# Designing a nanobody against the phosphocarrier protein HPr

The helical surface of HPr, a phosphocarrier protein from Bacillota, mixes charged side chains with nonpolar ones. A binder that covers such a surface displaces water, so it must find a close fit while compensating the polar groups it buries. Which side chains let a nanobody (VHH) do both?

Target sequence: MAERKIVVTNETGLHARPAASLVQFVKNYPGDVKLVKDGKEANAKSIFNVMSLGISKGTEIGIIVEGEDEEAFADKLTDFIDNLSE

Starting nanobody: QVQLVETGGGLVQPGGSLRLSCTASGFLLKKSFMRWVRQAPGKGLEWLSGIGRKGSLETYADSVKGRFTISRDNAKNTLYLQMNSLQPDDTAVYFCAAYVYSPDPGGGLYESLEYWGQGTQVTVSS

Backbone model:
């Protein structure tokens, strides 16, 4: 299990287009990917779950990856989120 | 020709410090996600730290947090690992590695080419 904590820095957070981009990024990873906010977990492969967390700019989130190459994928996902535009 | 070359390893006493360097050629460090990984004798690879393309996102394994600091100098195309308070359990071959970003952002996985250095030996012994 790989864990990371990051602060979301893009203007719209994980709403609408950024949320769709994140889901697209993770959809083919065969393992489990979860986002965590305030103790609530969301399946990062479900746009509905991601948007329901209400993640905005300045929100600290947890990232949990479990599966093959989990440390590498966790790093790629944190970098992806840190480079969101919008 | 892509190459990563680690330097700065050596023998140090417990409690000592070392600074590792990783110089890249054939690609720009600033466009890559960079990380440090080590392999202790008879053990598997252990992820230690990563630094994002912007240089502001730094992540650390719990085993090294507070003792190790990752940084980069984009002008020198060089990645660093400052290692303080070294202990015998830190004895390992230390590798730098790069994920070079793929221009296909629509895929489910973040597509990348992966490059590794040859490693540098760090030995912590009294």
């Amino acid at each position: 299990m790989a864990e990371r904590k990051i602060v979301v820095t893009n203007e719209t957070g994980l709403h609408a287009r950024p949320a769709a981009s994140l889901v697209q990024f993770v959809k083919n990873y065969p393992g489990d990917v979860k986002l965590v906010k305030d103790g609530k977990e969301a399946n990062a492969k479900s746009i509905f779950n991601v948007m329901s967390l209400g993640i905005s700019k300045g929100t600290e989130i947890g990232i949990i990856v479990e599966g093959e190459d989990e440390e590498a994928f966790a790093d790629k996902l944190t970098d992806f989120i840190d480079n969101l535009s919008e | 020709q892509v190459q990563l070359v680690e330097t700065g390893g050596g023998l140090v006493q417990p409690g000592g410090s070392l600074r590792l360097s990783c110089t890249a050629s054939g690609f720009l460090l600033k466009k890559s996600f960079m990380r440090w990984v080590r392999q202790a004798p008879g053990k598997g690879l252990e992820w230690l730290s990563g630094i994002g393309r912007k240089g502001s996102l730094e992540t650390y394994a719990d085993s090294v947090k507070g003792r190790f600091t990752i940084s980069r100098d984009n002008a020198k195309n060089t990645l660093y690992l400052q290692m303080n308070s070294l202990q015998p359990d830190d004895t390992a071959v230390y590798f730098c590695a790069a994920y070079v970003y793929s221009p296909d952002p629509g895929g489910g996985l973040y597509e990348s080419l992966e490059y590794w250095g040859q490693g540098t030996q760090v030995t912590v012994s009294s």

All structures and binding effects here are computed estimates that would take experiments to confirm. Residues are numbered sequentially along each chain, not by an antibody scheme, and CDR1, CDR2 and CDR3 are the nanobody's binding loops.

Each mutant is built on, and compared with, the current lead, meaning the best design so far. At first this is the starting nanobody, which cannot be placed reliably on HPr, so its contacts are unknown.

## Mutant 1: R35G

Problem: Binder Arg35 in CDR1 has a long, positively charged side chain. What happens when glycine replaces it?

Solution: Predicted binding is reduced, and the edit is dropped. Glycine removes a charge and loosens the backbone, but without a reliable pose neither effect can be singled out.

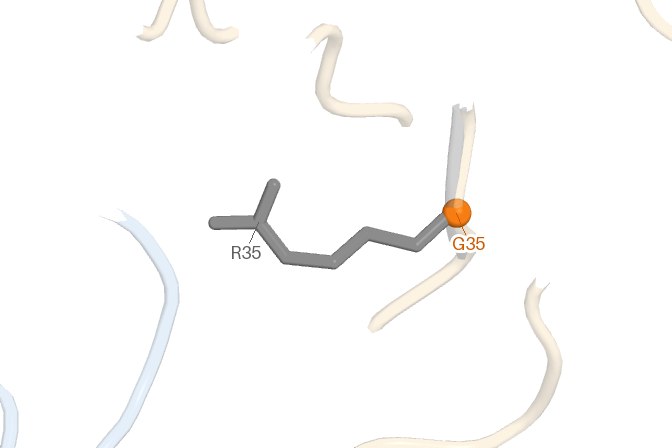
R35G, with the old binder laid onto the new pose, shows the old side chain in gray and the new residue in orange, while target residues, blue in close-ups, are too distant to be drawn. Each close-up shows one of several predicted models, with close polar atoms joined by dashes; the discussion ignores those that don't recur across predictions.

## Mutant 2: T59Y

Problem: Binder Thr59 in CDR2 is small and carries a hydroxyl. How does tyrosine, with its hydroxyl on a large ring, compare?

Solution: The edit is expected to hurt, so threonine stays. The ring may be too bulky, though the mutant's placement is too uncertain to tell.

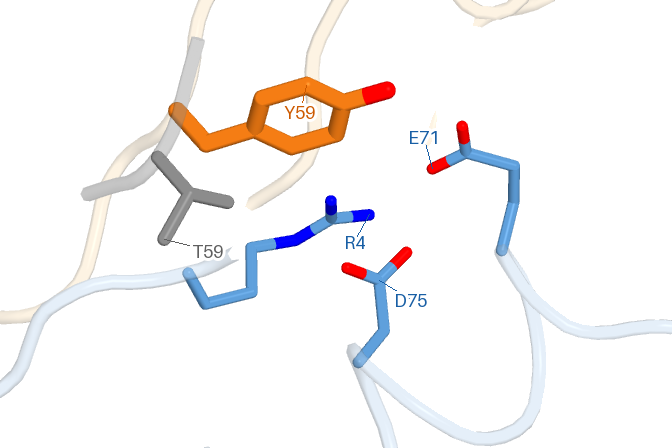
T59Y is shown with target Arg4, Glu71 and Asp75.

## Mutant 3: G107S

Problem: Binder Gly107 lends flexibility to CDR3. What follows when it becomes a small, polar serine?

Solution: This mutant is predicted to bind worse and is set aside. There are no dependable contacts to explain why.

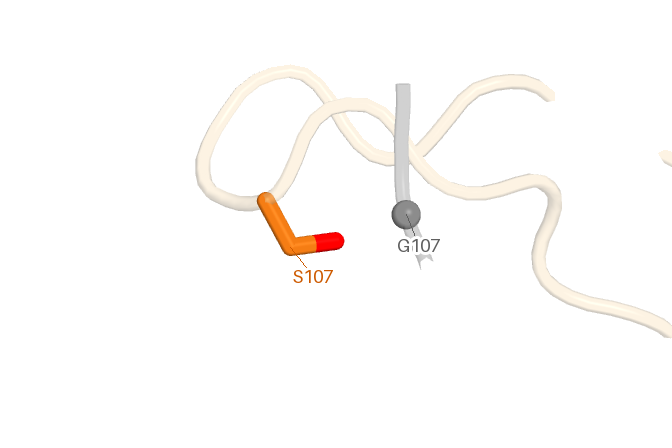
G107S is shown with the old binder laid onto the new pose and no target residue nearby.

## Mutant 4: K54Q

Problem: Binder Lys54 places a positive charge in CDR2. What does neutral glutamine do there?

Solution: Glutamine is predicted to diminish binding, and lysine is kept. Positive charge may suit this acidic target, but the pose remains unresolved.

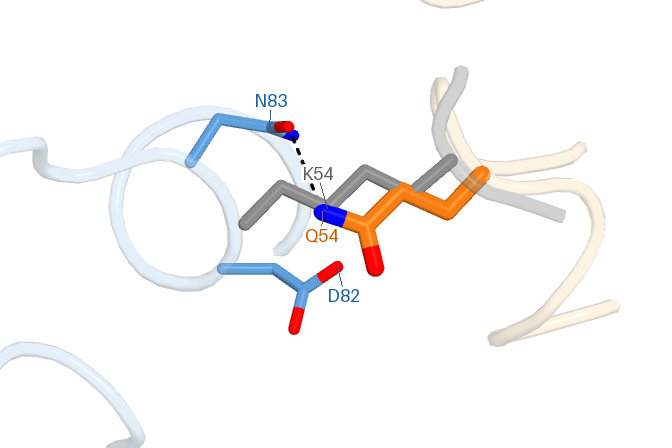
K54Q appears beside target Asp82 and Asn83.

## Mutant 5: Y99H

Problem: Binder Tyr99 in CDR3 offers a broad aromatic face. How does the smaller, more polar histidine ring fare?

Solution: The mutant is expected to be a weaker binder, so tyrosine stays. Lost packing surface is a possible cause, with no trustworthy pose to confirm it.

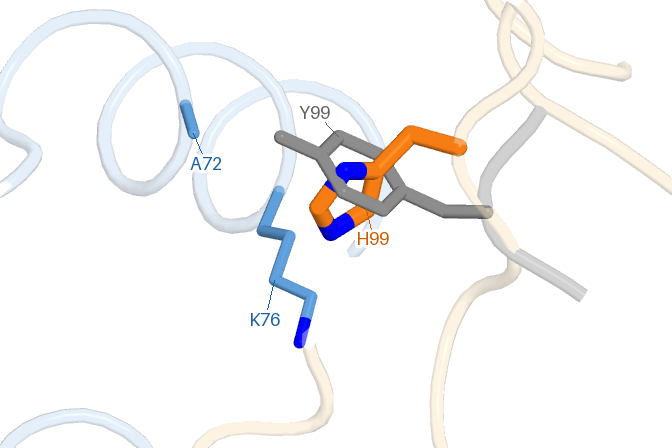
Y99H is drawn with target Ala72 and Lys76.

## Mutant 6: Y110R

Problem: Binder Tyr110 in CDR3 becomes arginine. What comes of trading a ring for a positive charge?

Solution: Predicted binding is essentially unchanged, and the current lead stands. The nanobody still has no settled position on HPr.

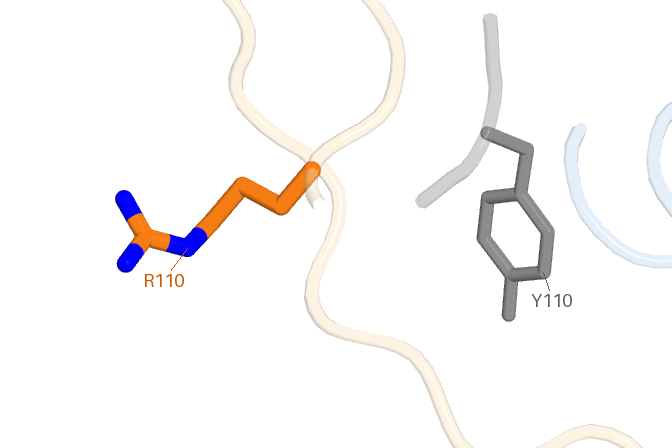
Y110R is shown with the old binder overlaid on the new pose and no target residue within range.

## Mutant 7: L57S

Problem: Binder Leu57 is a hydrophobic residue in CDR2. What is the effect of shrinking it to serine?

Solution: Serine is expected to hurt and is not kept. The loss of nonpolar surface may matter, although no contacts can be assigned.

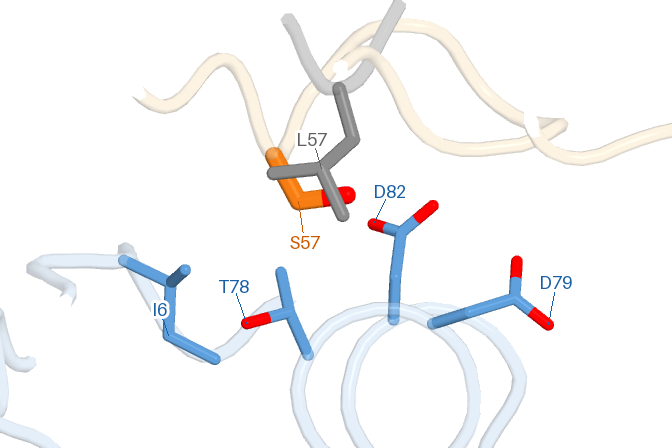
L57S appears with target Ile6, Thr78, Asp79 and Asp82.

## Mutant 8: Y99R

Problem: Binder Tyr99 now becomes arginine, which is large but flexible and charged. How does binding respond?

Solution: Predicted binding is reduced, leaving tyrosine in place. Together with histidine, this suggests a preference for the tyrosine ring, though the pose is again uncertain.

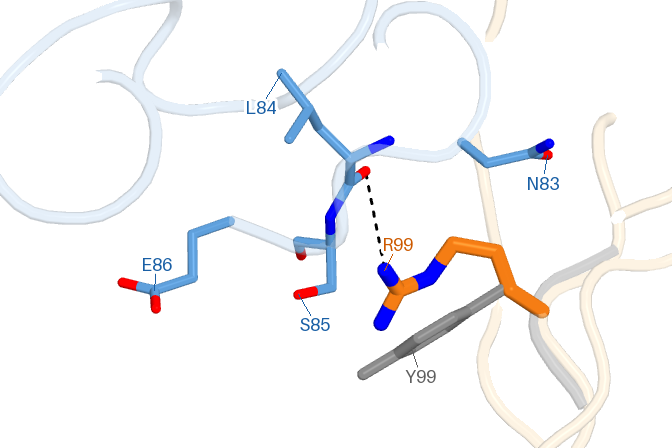
Y99R is shown with the old binder laid onto the new pose, near target Asn83, Leu84, Ser85 and Glu86.

## Mutant 9: L57H

Problem: Histidine roughly matches binder Leu57 in size but is flat and polar. What does this exchange do?

Solution: It is predicted to diminish binding, so leucine remains. No reliable pose emerges, but size alone appears insufficient.

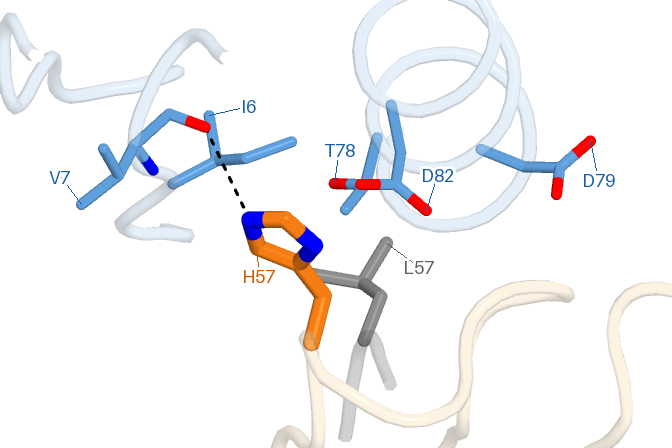
L57H is drawn among target Ile6, Val7, Thr78, Asp79 and Asp82.

## Mutant 10: L57Y

Problem: What happens when binder Leu57 becomes a larger, aromatic tyrosine?

Solution: The mutant is predicted to bind worse and is dropped. Its contacts are unknown, but leucine outdoes serine, histidine and tyrosine, which suggests that an aliphatic side chain suits this position.

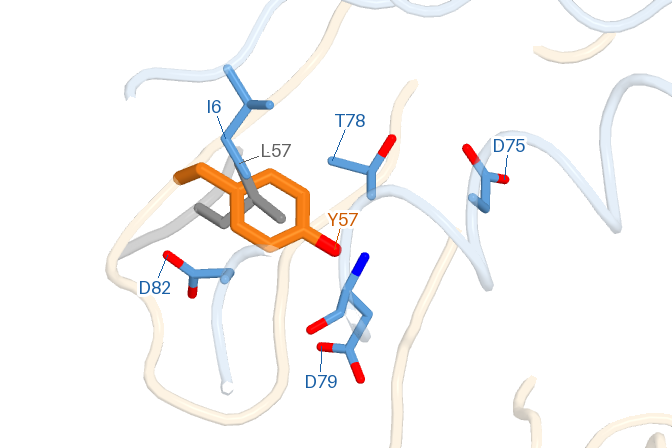
L57Y appears with target Ile6, Asp75, Thr78, Asp79 and Asp82.

## Mutant 11: F33Y

Problem: Binder Phe33 in CDR1 has no assignable contacts in the starting design. What does adding a hydroxyl, to make tyrosine, do?

Solution: Predicted binding is greatly improved, and this mutant becomes the current lead. The nanobody now adopts a credible pose, with Tyr33 lying against target Ala72, Asp75 and Lys76 and forming a hydrogen bond to Asp75. Phenylalanine has no hydroxyl to offer a carboxylate, so the new bond probably helps fix the ring on the helix.

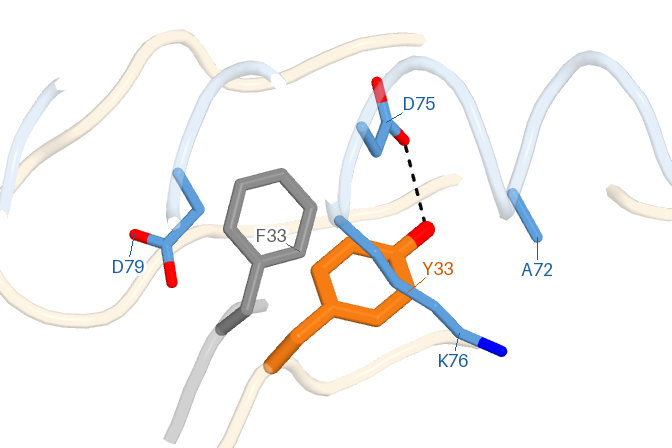
F33Y is shown with target Ala72, Asp75, Lys76 and Asp79.

## Mutant 12: G52I

Problem: Binder Gly52 in CDR2 only grazes target Asp79. How does a branched, hydrophobic isoleucine fare?

Solution: Isoleucine is predicted to boost binding, and it joins F33Y in the current lead. Ile52 rests against target Asp79, probably filling space that glycine leaves empty. Even a charged residue has carbon atoms that a nonpolar neighbour can cover.

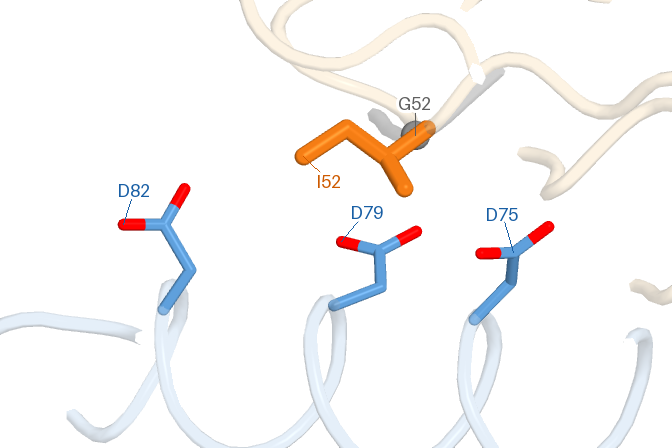
G52I is drawn beside target Asp75, Asp79 and Asp82.

## Mutant 13: T59Q

Problem: In the current lead, binder Thr59 contacts target Arg4 and Asp75 and hydrogen-bonds to the latter. What happens with glutamine, which is also polar but longer?

Solution: This is expected to be a far weaker binder, so threonine is retained. The mutant no longer has a well-defined pose. Glutamine's amide plausibly overshoots the spot where threonine meets Asp75.

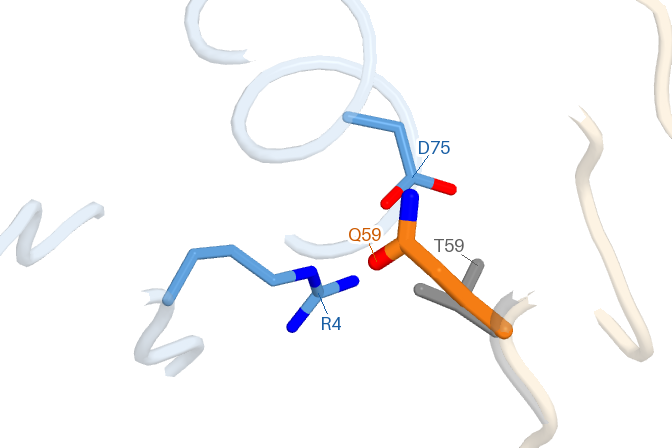
T59Q is laid onto the earlier design's pose, beside target Arg4 and Asp75.

## Mutant 14: Y110F

Problem: Binder Tyr110 lightly brushes target Phe25, Tyr29 and Phe73. What does removing its hydroxyl do?

Solution: Predicted binding stays about the same, and the edit is not carried forward. Phe110 makes no persistent contact with HPr. Since arginine is also tolerated in the starting design, this position seems to contribute little.

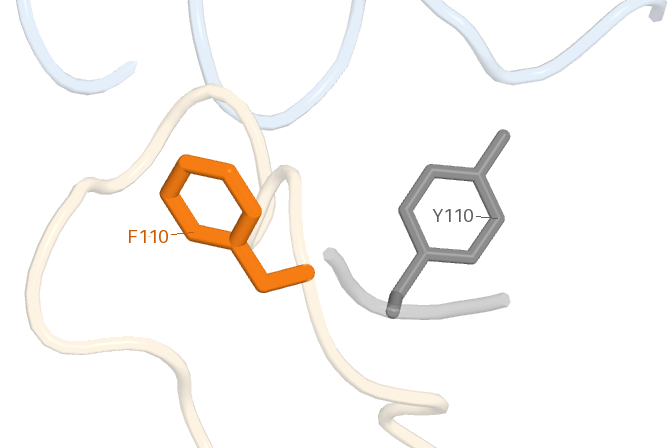
Y110F is shown with the old binder laid onto the new pose and no target residue close enough to draw.

## Mutant 15: I52L

Problem: Binder Ile52 sits against target Asp79. How does leucine, with the same atoms branched differently, compare?

Solution: The two are predicted to bind about equally, so isoleucine stays. Leu52 reaches target Asp75 and Thr78 as well as Asp79, and binder Arg53 gains a hydrogen bond to the Asp79 backbone. Meanwhile, binder Leu57 loses its contact with target Thr78. These changes may offset one another.

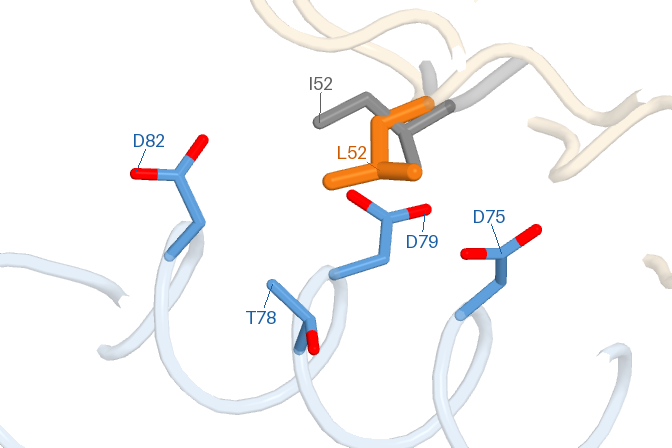
I52L appears with target Asp75, Thr78, Asp79 and Asp82.

## Mutant 16: R53I

Problem: Binder Arg53 in CDR2 lies against target Asp79 and Asn83. Its side chain forms a salt bridge with Asp79, and its backbone hydrogen-bonds to the same residue. What does isoleucine do here?

Solution: The edit is expected to hurt severely and is dropped. The nanobody can no longer be placed with confidence. Isoleucine has neither arginine's charge nor its reach, so loss of the salt bridge is a likely cause.

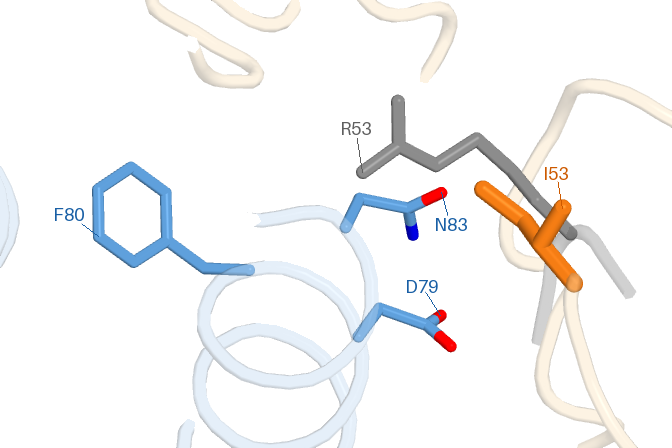
R53I is shown with target Asp79, Phe80 and Asn83.

## Mutant 17: G107M

Problem: Binder Gly107 makes only glancing contact with target Gln24 and Asn28. What comes of installing a long, flexible methionine?

Solution: Predicted binding is practically unchanged, and glycine is kept. Met107 finds no lasting partner on HPr, which may be why its extra surface adds nothing. The contacts do not explain why serine fares worse in the starting design.

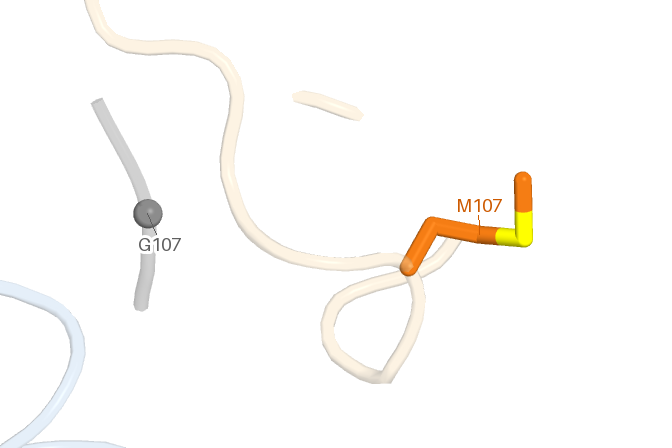
G107M is shown with the old binder overlaid on the new pose and no target residue nearby.

## Mutant 18: P105Y

Problem: Binder Pro105 in CDR3 nestles against target Phe80. How does tyrosine fare next to this aromatic residue?

Solution: The mutant is predicted to bind much worse, so proline stays. Tyr105 holds no consistent contact with HPr, and binder framework residue Trp47 loses its contact with target Ala72. Proline's compact, rigid ring may both fit Phe80 and shape the loop, so replacing it could shift how the whole nanobody sits.

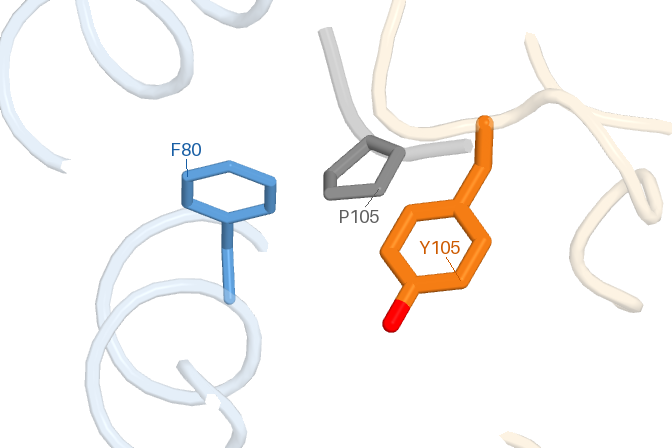
P105Y is drawn with target Phe80.

## Mutant 19: T59Y

Problem: Binder Thr59 touches target Arg4 and hydrogen-bonds to Asp75. What does tyrosine do at this position now that Tyr33 and Ile52 are present?

Solution: Predicted binding is sharply reduced, and the current lead stands. The pose becomes uncertain, as it does with glutamine. Tyrosine is unfavorable in both backgrounds, which suggests that this spot needs a short side chain with its hydroxyl close to the backbone.

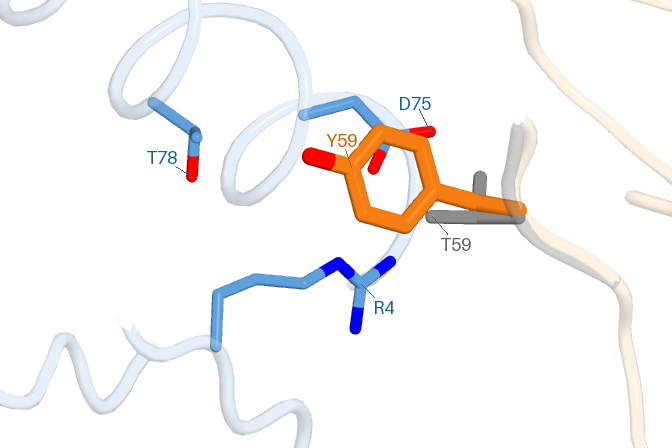
T59Y is laid onto the earlier design's pose, with target Arg4, Asp75 and Thr78.

## The final design

The best design overall carries F33Y and G52I. It is predicted to bind far better than the starting nanobody, with moderate confidence in the modelled interface.

Final sequence: QVQLVETGGGLVQPGGSLRLSCTASGFLLKKSYMRWVRQAPGKGLEWLSGIIRKGSLETYADSVKGRFTISRDNAKNTLYLQMNSLQPDDTAVYFCAAYVYSPDPGGGLYESLEYWGQGTQVTVSS

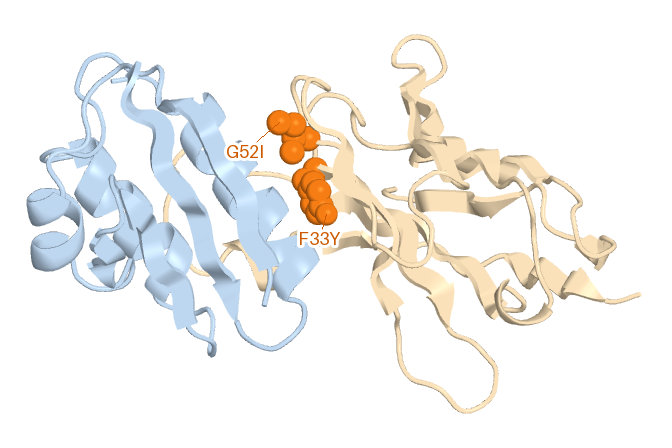
The whole final complex shows HPr in pale blue and the nanobody in pale orange, with the F33Y and G52I side chains as orange spheres.

## What HPr wants from a binder

The predictions favor close packing and well-placed polar groups along the target helix that includes Glu71 through Asn83. Target Asp75 takes hydrogen bonds from binder Tyr33 and Thr59, calling for a hydroxyl-bearing ring at the first position and a short polar side chain at the second. Target Asp79 suits an aliphatic neighbour at binder position 52, either isoleucine or leucine, and a salt bridge from Arg53. Nearby, binder Lys54 hydrogen-bonds to the backbone of target Asp82, and binder Leu57 covers target Thr78.

CDR3 supplies rings for the target's aromatic patch. Binder Tyr99 meets target Phe25 and Lys76, binder Tyr101 spans target Phe25, Asp79 and Phe80, and binder Pro105 also rests on Phe80. Further salt bridges join binder Arg35 to target Asp69 and binder Glu114 to target Lys76, while binder Trp47 lies against target Glu71 and Ala72. The roles of Trp47, Tyr101 and Glu114 rest on the modelled structure alone, since no mutant changes them.

In the binder, the predictions argue against enlarging Thr59, removing the positive side chains at 35, 53 or 54, or making Leu57 polar or aromatic. They also disfavor histidine or arginine at 99 and tyrosine at 105. Positions 107 and 110 offer no predicted gain from the edits tried. What the predictions favor is adding a hydroxyl or a modest nonpolar side chain right beside the helix's aspartates while keeping the surrounding contacts intact.